The target is a response regulator from Azospirillaceae.

Target sequence: MGAPHILLVDDEVLAIMALEQLLIDEGFRVTTAFDGKEALDLWGQDRFDALVTDIRMPVMTGDELARRVRGEKPGLPVVIASGYATGDVTQRLRATIPEPLAVLAKPIRVEDVVGALKRMLPAGQ

Starting binder: MSEEERRERLERRAKQLKVIVERLKEKYKDKESIKENMAKIISYIVDDPEDFQYLRKVMNKYIDQ

A model of the two together, with the target as the first chain:
């Protein structure tokens, strides 16, 4: 029962640096990727307890990435960040990506990511 | 939240940001680039303009050391 291992995916370097460091300080183990293809390669090389991803990324969108990793781990907690987190976009994501899911508006706040992860991860079963 | 609790949170954030400054120094060699990128990082951490300016000021002093 080690620290929860988060796969953090975002093509924006400064956002990843901020989120990674603050998640580590909250007790998470973090692996970072800059696009969905890199994320899938890393997914195959290690075990992860949650996915935190931006929705719009080069190569593969975050919702497509979430669908793929959930094919292997159906109950995997997913946090999706969207710059277009309008009611319609959020409702569509929730209709097409099963729970456990959190949809967060950009700019992402670390407290919101941590709160979502703590709600969805098994330590709070 | 009390002003004291807010200040304690901001002080904790500043300590966390100092770790990030050391990582920025690996990528950027001049203090102005480090300050500019640190300001962007702070914007991912706080929404309140007063908190932003506080952290930016603290981090700029740290970077200038």
């Amino acid at each position: 029962m080690g620290a929860p291992h988060i796969l953090l995916v975002d093509d924006e370097v400064l956002a990843i640096m901020a989120l990674e460091q603050l998640l580590i300080d909250e007790g998470f183990r973090v692996t970072t990727a800059f696009d969905g293809k890199e994320a899938l390669d890393l997914w195959g090389q290690d075990r992860f307890d949650a996915l935190v991803t931006d929705i719009r990324m080069p190569v593969m969108t975050g919702d497509e990435l979430a669908r793929r990793v959930r094919g292997e781990k159906p109950g995997l907690p997913v946090v999706i960040a969207s710059g277009y987190a309008t009611g319609d976009v959020t409702q569509r994501l929730r209709a097409t990506i099963p729970e456990p899911l959190a949809v967060l508006a950009k700019p992402i706040r670390v407290e919101d990511v941590v709160g979502a992860l703590k709600r969805m991860l098994p330590a709070g079963q | 939240m009390s002003e004291e609790e807010r200040r304690e949170r901001l002080e904790r954030r500043a300590k966390q940001l100092k770790v990030i400054v050391e990582r920025l120094k690996e990528k950027y060699k001049d203090k102005e680039s480090i300050k500019e990128n640190m300001a962007k990082i702070i914007s991912y951490i706080v929404d309140d303009p007063e908190d932003f300016q506080y952290l930016r000021k603290v981090m700029n002093k740290y970077i200038d050391q």

All structures and binding effects described here are computed predictions, not laboratory measurements.

## Mutant 1

The binder gets lysine in place of Glu26, which has no steady target contact, and leucine in place of Tyr44, which hydrogen-bonds to target Glu12 and lies against Leu14 and Ala15. The predicted interface is worse than that of the starting design, our baseline. No reliable binding pose emerges. Losing the tyrosine's contacts is a plausible cause, though neither replacement is isolated.

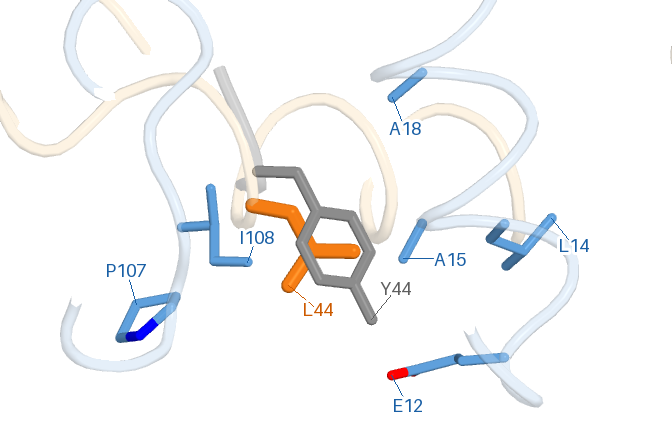
Leucine (orange) in place of Tyr44 (gray), overlaid on the baseline pose near target Glu12, Leu14 and Ala15 (blue). These views use one predicted model apiece and draw its polar contacts as dashes; the description keeps to bonds found in a majority of the models.

## Mutant 2

Glutamine goes in place of Glu11, outside the interface, and lysine in place of Arg23, which rests on target Met17 and salt-bridges to Glu20. Predicted affinity roughly equals the baseline's. The lysine only grazes target Met17, Glu20 and Gln21, suggesting that the salt bridge is dispensable.

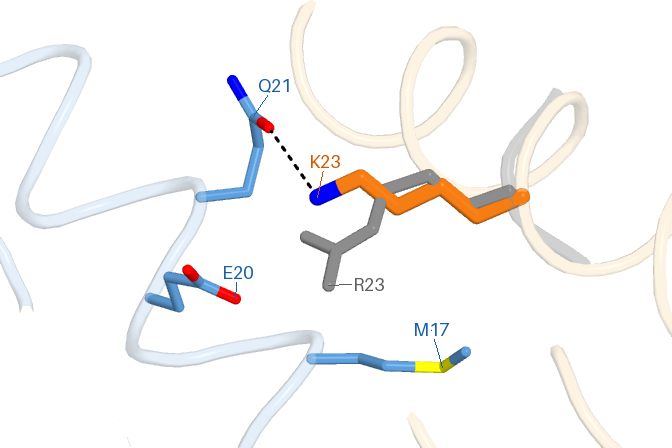
Lysine in place of Arg23, with target Met17, Glu20 and Gln21.

## Mutant 3

Arginine in place of Tyr44 removes the ring that meets target Glu12, Leu14 and Ala15. Modelled binding moves downward from the baseline, and the complex has no dependable arrangement. A flexible, charged side chain probably covers this largely nonpolar patch less well than an aromatic ring.

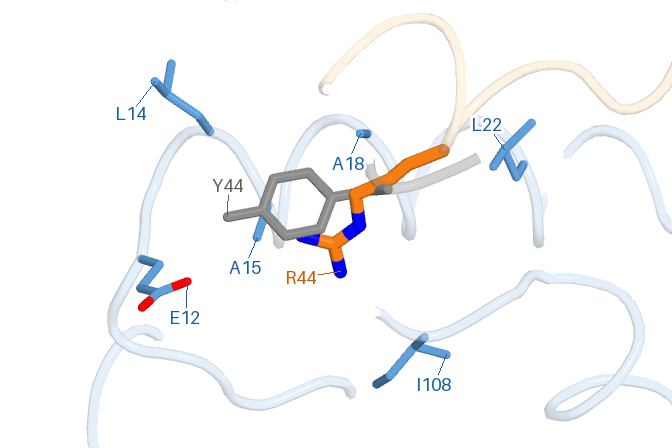
Arginine in place of Tyr44, with target Glu12, Leu14, Ala15 and Ala18.

## Mutant 4

Lysine in place of Arg23 now comes alone, at the contact with target Met17 and Glu20. The interface is predicted to be about as good as the baseline's. Lysine still leans on Met17 but forms no salt bridge, and binder Leu24 loses its own Met17 contact. Either long, basic side chain seems to serve.

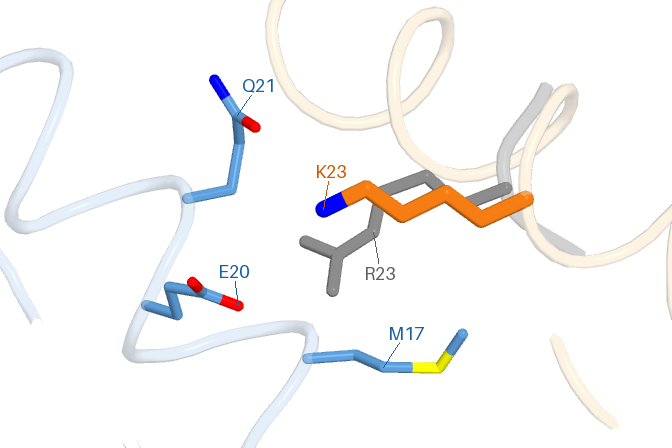
Lysine in place of Arg23, beside target Met17, Glu20 and Gln21.

## Mutant 5

Serine goes in place of Ile45, which sits against target Leu22. Predicted affinity trails the baseline's, and the binder's placement becomes uncertain. Serine is presumably too small and polar to bury that leucine.

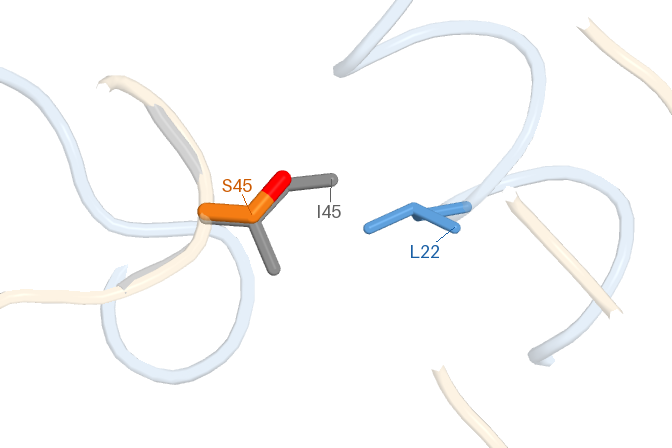
Serine in place of Ile45, overlaid on the baseline pose near target Leu22.

## Mutant 6

Asparagine goes in place of Gln16, which touches target Leu22 and hydrogen-bonds to Asp25, and methionine in place of Ile41, which meets target Leu14. Computed binding falls below the baseline, with no trustworthy pose. The shorter amide may not reach Asp25, or methionine may fit poorly; the two effects cannot be separated.

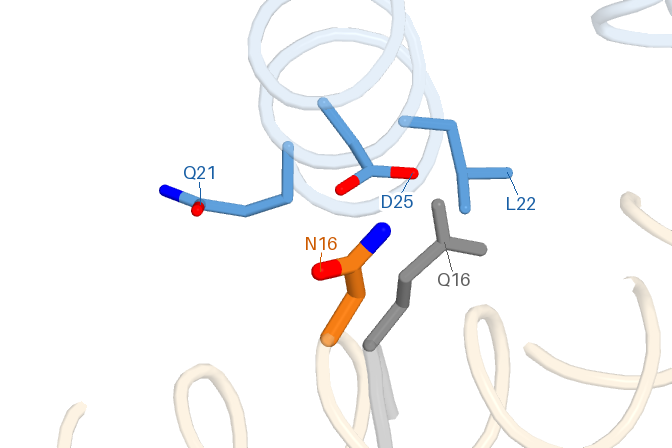
Asparagine in place of Gln16, with target Gln21, Leu22 and Asp25.

## Mutant 7

Threonine goes in place of Lys40, which contacts target Leu14 from the binder's second helix. The predicted interface is better than the baseline's, so this mutant becomes the baseline. Threonine touches the same leucine, leaving the gain unexplained by contacts, though a compact, uncharged residue may suit that nonpolar neighbour.

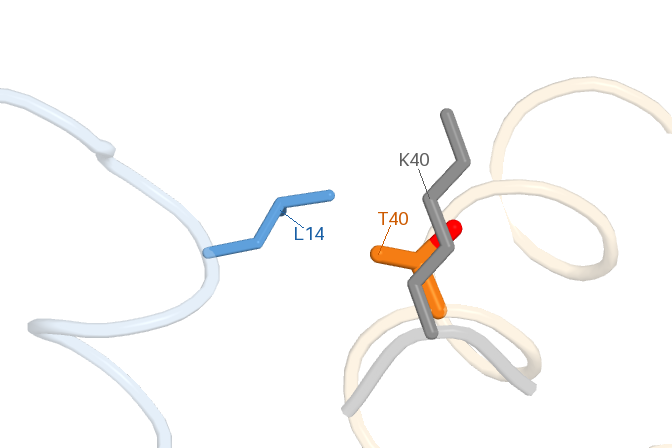
Threonine in place of Lys40, with target Leu14.

## Mutant 8

The first helix takes arginine in place of Gln16, which meets target Leu22 and Asp25, and lysine in place of Arg23, which meets target Met17 and Glu20. Predicted affinity exceeds the baseline's, and both replacements are carried forward.

In a shifted pose, Arg16 salt-bridges to target Asp25 and Glu26 and hydrogen-bonds to the Leu22 backbone, while Lys23 hydrogen-bonds to target Gln21. Binder Ile20 gains target Ala18 and Leu22, and target Leu14 trades binder Thr40, Ile41 and Tyr44 for Leu24. Since the lysine alone is neutral in mutant 4, arginine's reach into the acidic patch is the likelier explanation, though it is never tested alone.

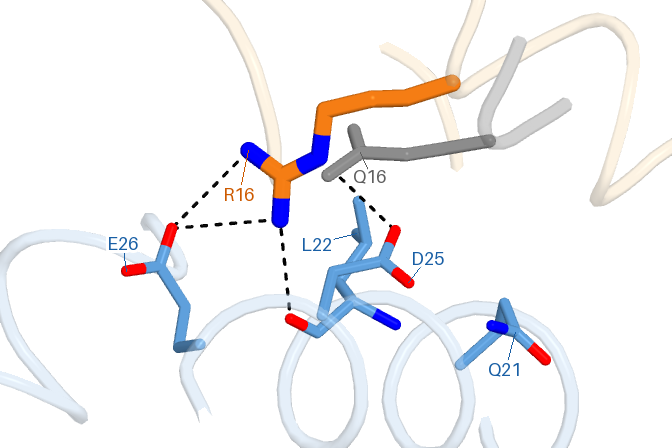
Arginine in place of Gln16, with target Gln21, Leu22, Asp25 and Glu26.

## Mutant 9

Methionine goes in place of Ser43, which brushes target Pro107, Ile108 and Arg109, and tryptophan in place of Asp47, a loop residue salt-bridged to that arginine. Modelled binding moves downward from the baseline. Neither new side chain holds a contact, the pose shifts, and binder Arg16 loses target Glu26 and its backbone hydrogen bond. The added bulk apparently does not repay the lost polar interactions.

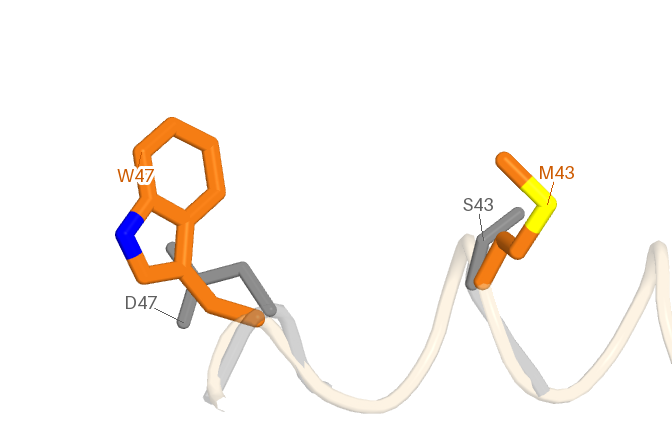
Tryptophan in place of Asp47 and methionine in place of Ser43, with the old binder overlaid on the new pose and no target residue close enough to draw.

## Mutant 10

Phenylalanine goes in place of Arg13, which pairs with target Glu111, and alanine in place of Leu24, which lies against target Leu14 and Met17. The predicted interface is far worse than the baseline's, and no convincing pose remains. Removing the charge, shrinking the hydrophobic contact, or both could be responsible.

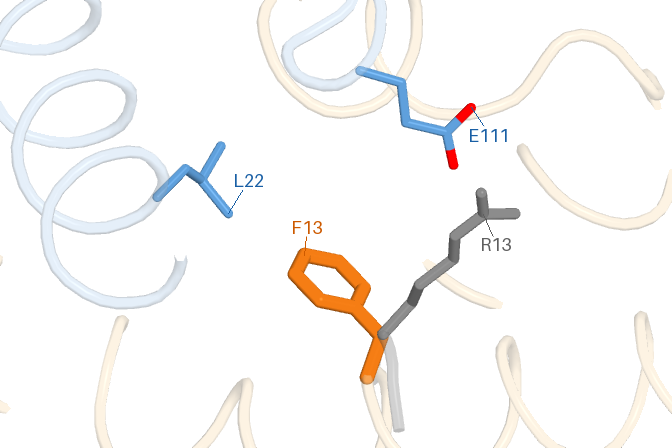
Phenylalanine in place of Arg13, overlaid on the baseline pose near target Leu22 and Glu111.

## Mutant 11

This mutant has valine in place of Leu24, the partner of target Leu14 and Met17, and methionine in place of Ile34, which just skims Leu14. Predicted affinity trails the baseline's by a wide margin, with the binding geometry unresolved. Valine is shorter than leucine and less suited to a helix, which may matter, but the methionine could also contribute.

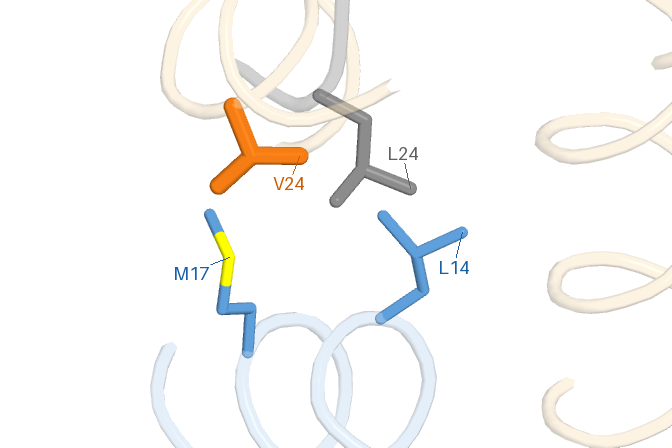
Valine in place of Leu24, overlaid on the baseline pose near target Leu14 and Met17.

## Mutant 12

Methionine goes in place of Ile20, which nestles among target Ala18, Gln21 and Leu22, and alanine in place of Ile45, another partner of Leu22. Computed binding drops far below the baseline, and the binder cannot be placed reliably. Disturbed packing around Leu22 would fit the earlier serine result, although the blame cannot be divided.

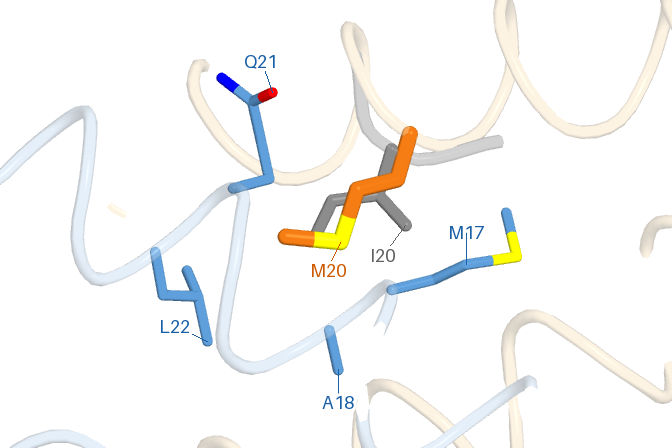
Methionine in place of Ile20, with target Met17, Ala18, Gln21 and Leu22.

## Mutant 13

The second helix takes valine in place of Ile41, now against target Ala18, and methionine in place of Ile45, against target Leu22. The predicted interface improves on the baseline's, and both replacements stay.

Val41 covers target Leu14 and Ala18, while Met45 spans Ala18 and Leu22. The pose shifts, bringing binder Arg12 and Arg13 into salt bridges with target Asp25, while Arg16 gives up target Glu26 and the backbone hydrogen bond. A smaller side chain one turn from a longer one may let the helix seat better.

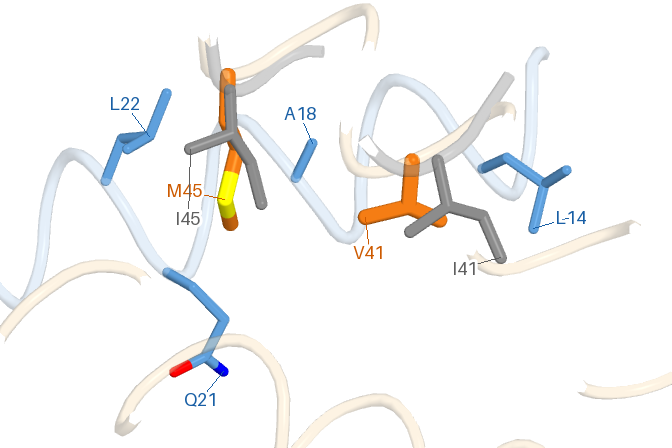
Valine in place of Ile41 and methionine in place of Ile45, with the old binder overlaid on the new pose near target Leu14, Ala18 and Leu22.

## Mutant 14

Here we have phenylalanine in place of Ile20, tryptophan in place of Val41 and methionine in place of Tyr44. The isoleucine touches target Met17 and Gln21, while the other two together cover target Leu14, Ala15 and Ala18. Predicted affinity falls far short of the baseline's, without a credible pose. The new rings may crowd the interface, and losing the tyrosine may add to the cost.

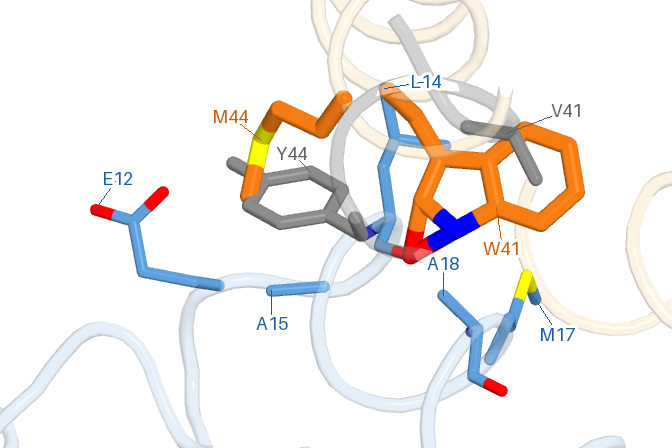
Tryptophan in place of Val41 and methionine in place of Tyr44, with target Leu14, Ala15, Met17 and Ala18.

## Mutant 15

Isoleucine in place of Ala14 and serine in place of Lys29 alter binder positions without steady target contacts. Methionine goes in place of Asp47, which by now only brushes target Arg109. Modelled binding moves upward, and all three replacements join the baseline. Met47 remains a glancing contact and the other two stay off the interface, so the contacts do not explain the gain.

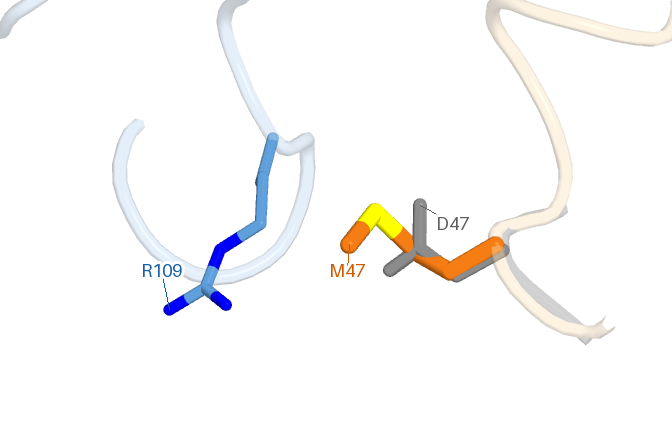
Methionine in place of Asp47, with target Arg109.

## Mutant 16

Tyrosine goes in place of Arg13, which lies on target Leu22 and salt-bridges to Asp25, and methionine in place of Val19, which touches target Gln21. The predicted interface is far worse than the baseline's. Tyrosine keeps only the Leu22 contact, and Met19 finds no steady partner. Binder Arg16 also loses its bridge to Asp25, and Leu24 leaves target Met17. Weaker charge pairing is a likely factor, though either replacement could contribute.

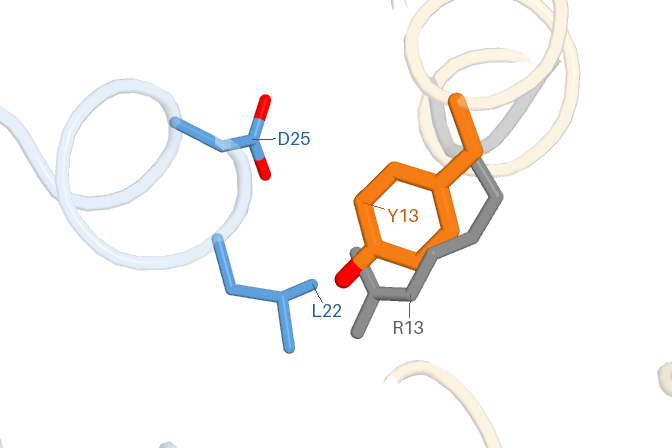
Tyrosine in place of Arg13, with target Leu22 and Asp25.

## What this target wants

The best design is mutant 15, predicted to bind far better than the start, with a confidently modelled interface. Its replacements are Ile14, Arg16, Lys23, Ser29, Thr40, Val41, Met45 and Met47.

Final binder: MSEEERRERLERRIKRLKVIVEKLKEKYSDKESIKENMATVISYMVMDPEDFQYLRKVMNKYIDQ

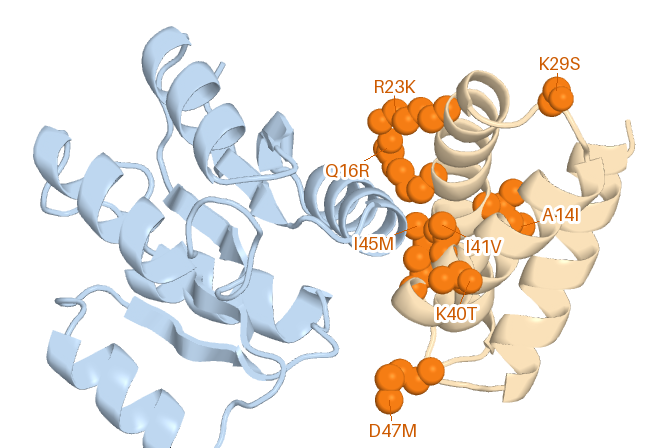
The final complex, with the target pale blue, the binder pale orange and side chains that differ from the start as orange spheres.

The predictions favor two binder helices covering the target's nonpolar strip of Leu14, Ala15, Met17, Ala18 and Leu22. On the second helix, they favor compact residues at 40 and 41, tyrosine at 44 and a sizeable hydrophobic side chain at 45, with Asn37 also touching target Leu14. On the first, aliphatic Val19, Ile20 and Leu24 cover target Met17 and Gln21.

Beside that strip, they favor positive charge. Binder Arg12, Arg13 and Arg16 surround target Asp25, and either lysine or arginine serves at binder position 23, near target Glu20.

They disfavor arginine at binder position 44 and serine at 45. Less certainly, because the evidence comes from combined replacements, they also argue against shortening Leu24, putting an aromatic in place of Arg13, or adding large rings at 20, 41 and 47.